A binder for this site on the DUF433 domain-containing protein from Bryobacterales had to cope with a mixed surface, where acidic side chains lay among aromatic and aliphatic ones across helices and loops. Structures and binding effects alike were computed rather than measured, and may be mistaken.

Target: MADTITNSTVDWTQCELIECVPGKVSGRPVVRGTRIMPDAIAGSYELGESIKELQAGFPTLTEAQIIRLIDFARQHHS

Starting antibody Fv: VH: EVKLDETGGGLVQPGRPMKLSCVASGFTISDHYINWVRQSPEKGLEWVAQIKTKSRNYETYYSDSVKGRFTISRDDSKSSVYLQMNNLRAEDMGIYYCTSDGFTEHYWGQGTLVTVSA VL: DVVMTQTPLSLPVSLGDQASISCRSSQSLEDELGTTLLHWYLQKPGQSPKLLIYKVSNRASGVPDRFSGSGSGTDFTLKISRVEAEDLGVYFCSQESYRPFTFGGGTKLEIK

Predicted structure:
């Protein structure tokens, strides 16, 4: 893997968990059915947060969804 | 130039309070989790406290040795982090470092000496 | 608490030698995604620690390629391929995988 993923731009439009809805968070990518931006999840993990801490902080997300978002960011960063 | 500059250390009697400050320059502190770490000859390096970013609601964590006595806080508009230390004990003596955790960055300040003496 | 054990406590070397420092954790530092928050620092006399290696094997900016880190699970190693005078000081490993964050006791690299 290349260097650590930091401040990367991820194209979330390819992620099945993500929706962009006009009028919701200014149309920015969010996890479907929530107002949670996926970069908040992936970015916090790269700052050293555990999966359990992320779930506690974003309780509407399952651990599986959190892992999927992080994996997606790692696979699709530029 | 990246810099973390701790101030506020000095001599204090047991049971008294002291407040440490840390000012960041050369990077955007608001994107970083901030810790206080102390160093003493007897215990080596010891993590003291952490404060997270605004997106994580500024959540705080403390070592068991300082819970209830120390409070970490931050003011991102002043690029500053603070450690309020109440009821200081001899075992709190040491050099206190402000540290900053970014994506790939783990910056440390120069440290400020805290001496607790009767 | 995760205990971090460094060996040796003191490592006398001649300039140009290879040096190897071990760090062992009391439990695996690897998470569900394979991420291991194990870092190495160098503290020179009168200075604060400076980051050398983060996440086991990644060199921090400006760190020469004679420094390398390796390991997994509970066993980690820092190697210096050719020790220079500027490399002398005390090396610490640290873990940020579990709270409280903990540090090794240090390894002093010194001239024999």
């Amino acid at each position: 893997m290349a260097d650590t993923i930091t401040n990367s731009t991820v194209d979330w439009t390819q992620c099945e968990l993500i929706e962009c809805v006009p009028g919701k968070v200014s149309g920015r990518p969010v996890v479907r059915g929530t107002r949670i931006m996926p970069d908040a999840i992936a970015g916090s993990y790269e700052l050293g947060e555990s999966i359990k801490e992320l779930q506690a902080g974003f309780p509407t997300l399952t651990e599986a969804q959190i892992i999927r978002l992080i994996d997606f960011a790692r696979q699709h960063h530029s | 130039e990246v810099k973390l500059d701790e101030t506020g250390g000095g001599l204090v009697q047991p049971g008294r309070p002291m407040k440490l400050s840390c000012v960041a320059s050369g990077f955007t502190i608001s994107d970083h989790y901030i810790n206080w770490v102390r160093q003493s000859p007897e215990k080596g390096l010891e993590w003291v406290a952490q404060i997270k970013t605004k997106s994580r609601n500024y959540e705080t964590y403390y070592s068991d040795s300082v819970k209830g006595r120390f409070t970490i806080s931050r003011d991102d508009s002043k690029s500053s982090v603070y450690l309020q230390m109440n009821n200081l004990r001899a075992e709190d003596m040491g050099i206190y470092y402000c540290t900053s955790d970014g994506f790939t960055e783990h910056y440390w300040g120069q440290g400020t000496l805290v001496t607790v003496s009767a | 608490d995760v205990v971090m054990t460094q060996t040796p406590l003191s490592l006398p070397v001649s300039l140009g030698d290879q040096a190897s420092i071990s760090c062992r954790s009391s439990q695996s530092l690897e998470d569900e995604l394979g991420t291991t928050l194990l870092h190495w620092y160098l503290q020179k006399p009168g200075q604060s620690p400076k980051l050398l290696i983060y996440k086991v094997s990644n060199r921090a900016s400006g760190v020469p390629d004679r420094f390398s880190g390796s390991g997994s699970g509970t066993d980690f190693t820092l190697k210096i391929s050719r020790v220079e005078a500027e490399d002398l000081g005390v090396y610490f490993c640290s873990q940020e995988s579990y709270r409280p964050f903990t540090f090794g006791g240090g390894t002093k690299l010194e001239i024999k």

HC and LC mark the binder's heavy and light chains, each numbered sequentially. Each trial was made on the template, the best design up to that point.

Trial 1 combined LC L33P in CDR-L1 with LC R99L in CDR-L3. The leucine had rested on target Y45, I67 and I70, and the arginine had formed a salt bridge with target E53. For this variant, predicted binding deteriorated sharply. No reliable pose emerged. Proline may have distorted the loop, and leucine could not pair with an acid, but the effects were inseparable.

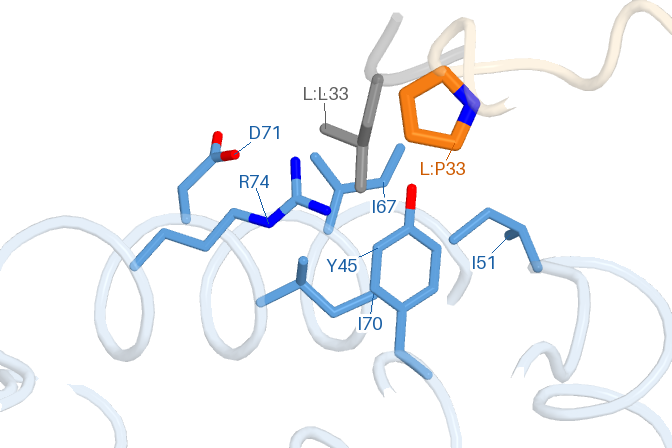
LC L33P beside target Y45, I51, I67 and I70, with the old side chain gray, the new one orange and target residues blue. These views use one predicted model apiece and draw its polar contacts as dashes; the text counts only contacts that most of the models share.

Trial 2 made HC Y33E in CDR-H1, where tyrosine had contacted target L47 and hydrogen-bonded to E49. With this edit, binding would probably have been severely compromised. The complex could not be modelled with confidence, plausibly because an acid now faced E49 and offered L47 little nonpolar surface.

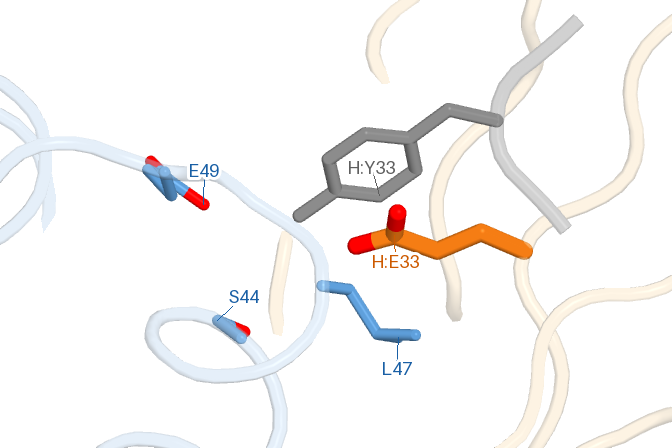
HC Y33E with target S44, L47 and E49.

Trial 3 paired HC F103Y in CDR-H3 with LC Y54L in the framework. The phenylalanine had lain against target T6, E46 and L47, while LC Y54 had no stable contact. The prediction flagged little change in affinity, so the template stayed. The new tyrosine also reached target T4, I5 and G43, and the leucine stayed clear of the target. The wider contact brought no evident net benefit.

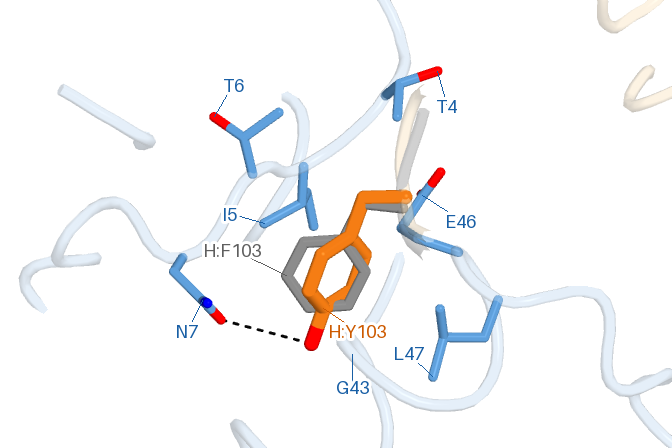
HC F103Y with target T4, I5, T6, G43, E46 and L47.

Trial 4 made LC E96Q in CDR-L3, at a residue that only grazed target G48. The edit was predicted to make the antibody bind better, and it entered the template. Glutamine's contact was equally marginal, but HC F103 gained target G43, and HC E59 no longer sat close to the like-charged target E49. Removing a negative charge near an acidic surface may have eased repulsion.

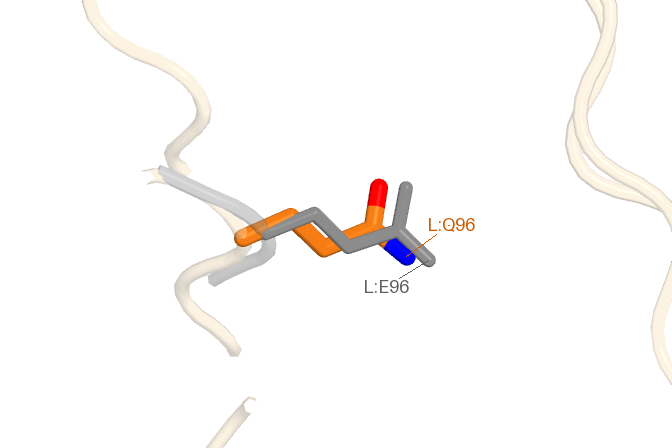
LC E96Q, with no target residue near enough to be drawn.

Trial 5 made LC L37Y in CDR-L1, where leucine had sat against target G48. Recognition of the target was expected to deteriorate greatly. No dependable pose was found. A glycine lets a partner come right up to the backbone, and that close fit probably left no room for a tyrosine ring.

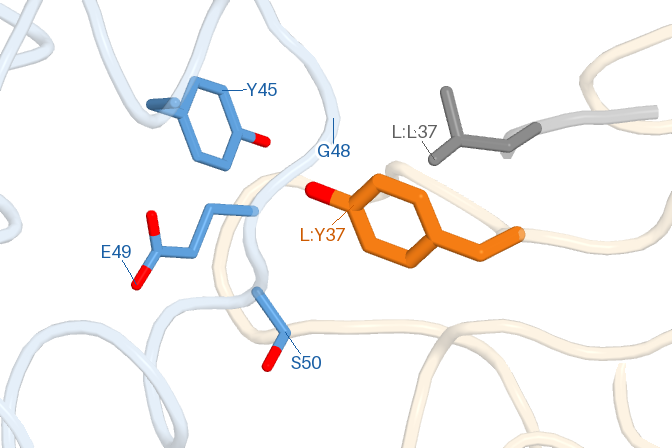
LC L37Y with target Y45, G48, E49 and S50.

Trial 6 joined HC Y33W to HC R56A in CDR-H2. Both old residues had engaged target E49, the tyrosine by a hydrogen bond and the arginine by a salt bridge, and they had touched target L47 and F58 respectively. With these edits in place, modelled binding was far weaker than for the template. The pose was unresolved. Tryptophan's bulk, the missing positive charge or both could have been responsible.

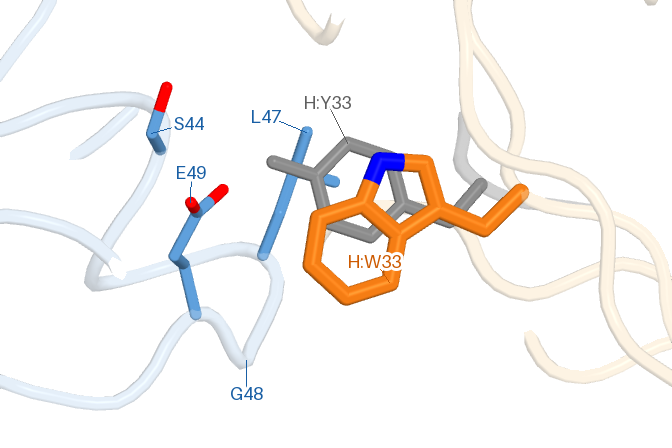
HC Y33W with target S44, L47, G48 and E49.

Trial 7 made HC G102A in CDR-H3, where glycine had brushed target E46 and L47. For this variant, binding probably fell steeply. Alanine made no lasting contact, and neighbouring HC F103 lost target I5 and G43. The loop may have needed glycine's small size or backbone freedom.

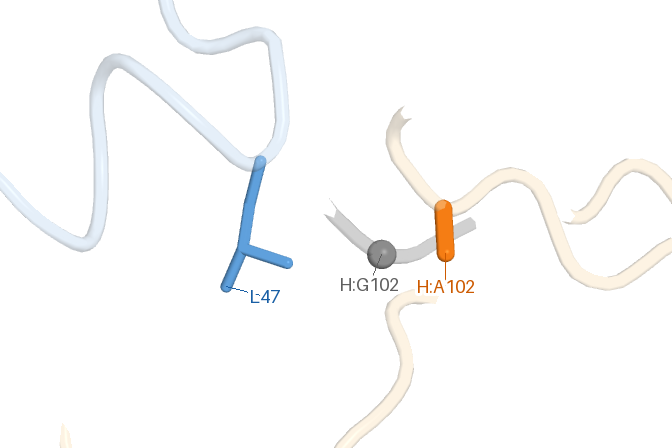
HC G102A with target L47.

Trial 8 combined HC F103Y with LC T35R in CDR-L1. The phenylalanine had covered target I5, T6, G43, E46 and L47, and the threonine had hydrogen-bonded to target Y45 and R74. The pair was predicted to improve binding, and both edits joined the template. Tyrosine kept the same partners. Arginine gave up R74 but lay along target Y45 and G48, keeping a hydrogen bond to Y45 and adding others to the backbone of Y45, G48 and E49. Its long, donor-rich side chain seemed the likelier source of the gain, though it was never tested alone.

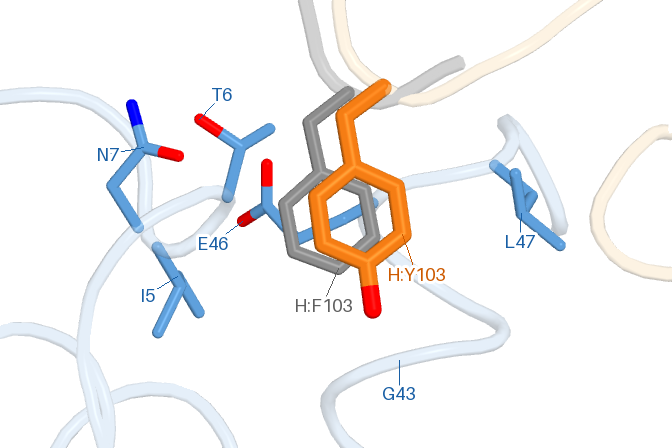
HC F103Y with target I5, T6, G43, E46 and L47.

Trial 9 made HC R56H and LC L33F. The arginine had bridged to target E49 and touched F58, and the leucine had contacted target Y45 and I70. The calculation flagged a large loss of affinity. Histidine hydrogen-bonded to target S44 and still touched E49, but without the salt bridge or F58. Phenylalanine added target I67, while LC E32 lost I51 and HC Y103 lost L47. The missing bridge and the bulkier ring were both plausible causes.

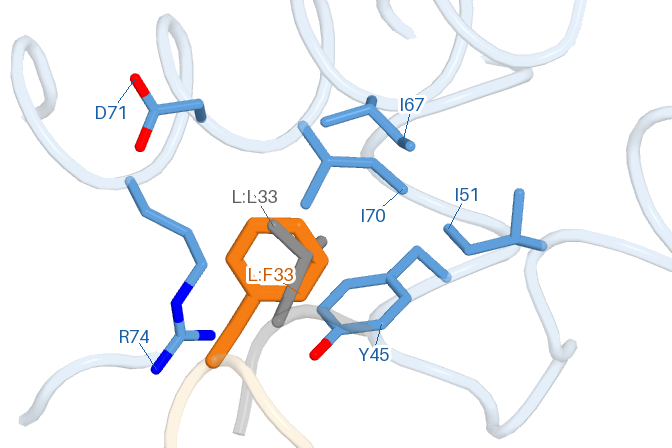
LC L33F with target Y45, I51, I67 and I70.

Trial 10 made HC Y103I and LC R35G, replacing the ring that spanned target I5, T6, G43, E46 and L47 and the arginine bonded to the Y45, G48 and E49 backbone. The modelled antibody bound much worse. Isoleucine touched only target E46, and glycine scarcely reached Y45. Both footprints shrank, so either could have contributed.

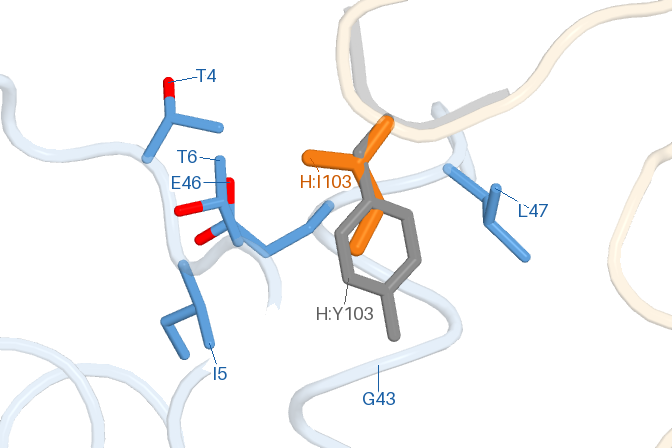
HC Y103I with target I5, T6, G43, E46 and L47.

Trial 11 replaced the same ring and backbone-binding arginine through HC Y103F and LC R35V. Recognition was expected to deteriorate badly. Phenylalanine retained target T6 and E46, valine met Y45 without hydrogen bonds, and HC K52 lost its salt bridge to target E53. Since phenylalanine had served in earlier templates, suspicion fell mainly on losing the arginine.

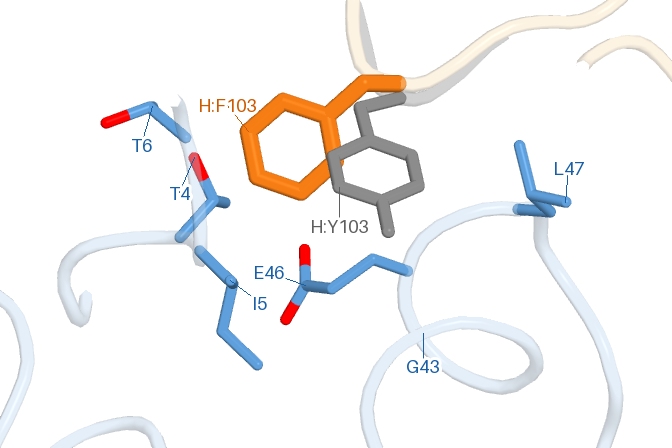
HC Y103F with target I5, T6, G43, E46 and L47.

Trial 12 made HC Y103W, at the ring over target I5 through L47's neighbourhood, and LC L33E, at the leucine on target Y45 and I70. With both in place, computed binding was far weaker than for the template. The pose shifted. Tryptophan kept target E46 but otherwise moved to S8, V10, A42, A73 and H77, while glutamate left I70 and hydrogen-bonded to the I51 backbone. HC K52 again lost its bridge to target E53. Added bulk or a charge on a hydrophobic patch may have forced the move.

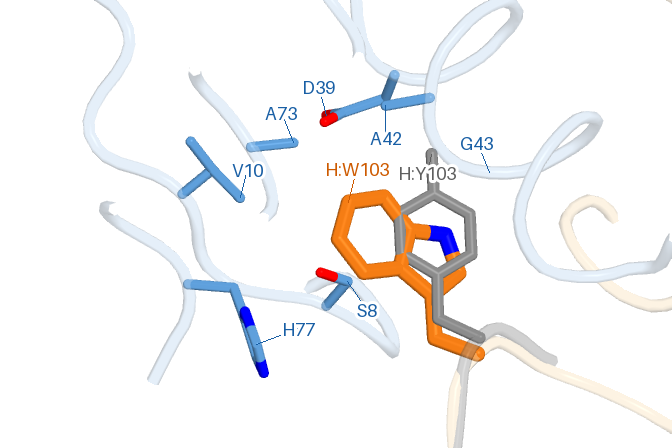
HC Y103W, with the old binder laid onto the new pose, beside target S8, V10, A42, A73 and H77.

Trial 13 made LC L33W alone, again replacing the leucine on target Y45 and I70. For this variant, binding probably weakened. Tryptophan contacted target I51 and I67 instead, and LC E32 lost I51. The indole seemed too large for leucine's place.

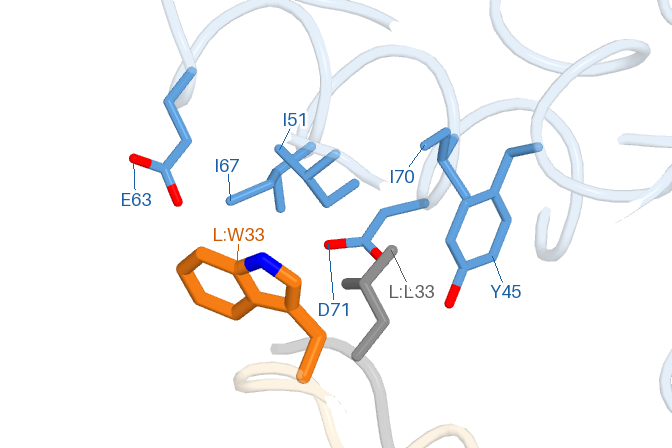
LC L33W with target Y45, I51, I67 and I70.

Trial 14 paired HC Y103G with LC E32L. The tyrosine had held its broad patch around target E46 and L47, and the glutamate had touched target I51 near the like-charged E63. These edits would probably have compromised binding. Glycine only skimmed E46 and L47, and leucine met target E63 and I67. LC R35 lost its bond to the target G48 backbone, and LC K55 its salt bridge to E46. Any relief from repulsion was apparently outweighed.

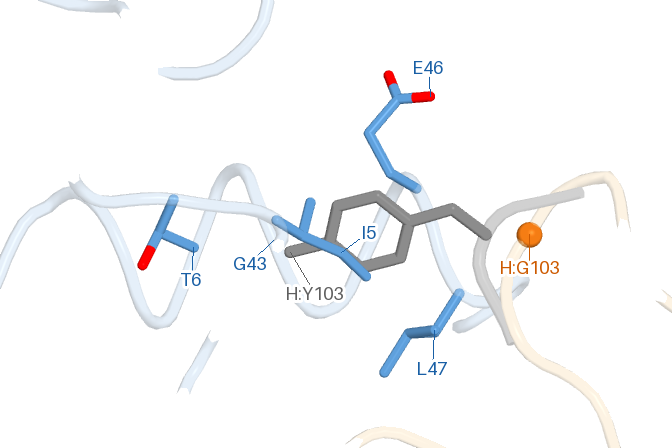
HC Y103G with target I5, T6, G43, E46 and L47.

Trial 15 made HC Y33I and HC Y103T. The first tyrosine had contacted target L47 and hydrogen-bonded to E49, and the second had covered I5, T6, G43, E46 and L47. The prediction flagged an affinity gain, and both edits were kept. Isoleucine held L47 and E49 without the hydrogen bond, and threonine touched only E46. LC L33 gained target I51 and LC R99 settled against E53, although LC K55 lost its bridge to E46. Smaller side chains may have let the antibody seat better, but the contacts did not clearly explain the gain.

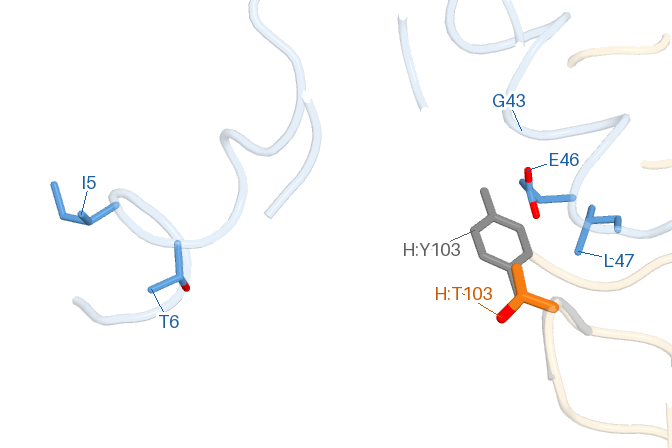
HC Y103T with target I5, T6, G43, E46 and L47.

That design was the best overall. It carried HC Y33I, HC F103T, LC T35R and LC E96Q, had a confidently modelled interface, and was predicted to bind far better than the start.

Final design: VH: EVKLDETGGGLVQPGRPMKLSCVASGFTISDHIINWVRQSPEKGLEWVAQIKTKSRNYETYYSDSVKGRFTISRDDSKSSVYLQMNNLRAEDMGIYYCTSDGTTEHYWGQGTLVTVSA VL: DVVMTQTPLSLPVSLGDQASISCRSSQSLEDELGRTLLHWYLQKPGQSPKLLIYKVSNRASGVPDRFSGSGSGTDFTLKISRVEAEDLGVYFCSQQSYRPFTFGGGTKLEIK

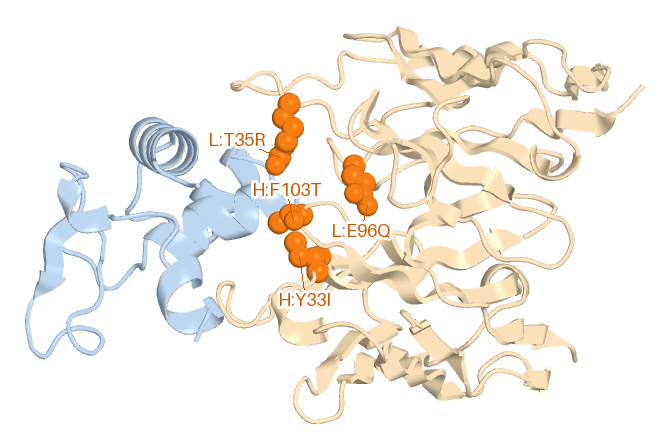
The final complex, with the target pale blue, the binder pale orange and side chains that differ from the start as orange spheres.

The predictions favored a binder centred on target Y45 through E49, with positive charge facing E49 and E53 from HC K52, HC R56 and LC R99. They favored arginine at LC 35 to bond with the target backbone, and neutral glutamine over glutamate at LC 96. Moderate aliphatic side chains suited the close fits: leucine at LC 33 against target Y45, I51 and I70, leucine at LC 37 against G48, and isoleucine at HC 33 against L47. HC 102 was best left as glycine, while HC 103 needed no ring, at least with isoleucine at HC 33. The changes to avoid were an acid at HC 33, large aromatics at LC 33 or LC 37 and, on the weaker evidence of paired edits, removal of the arginines.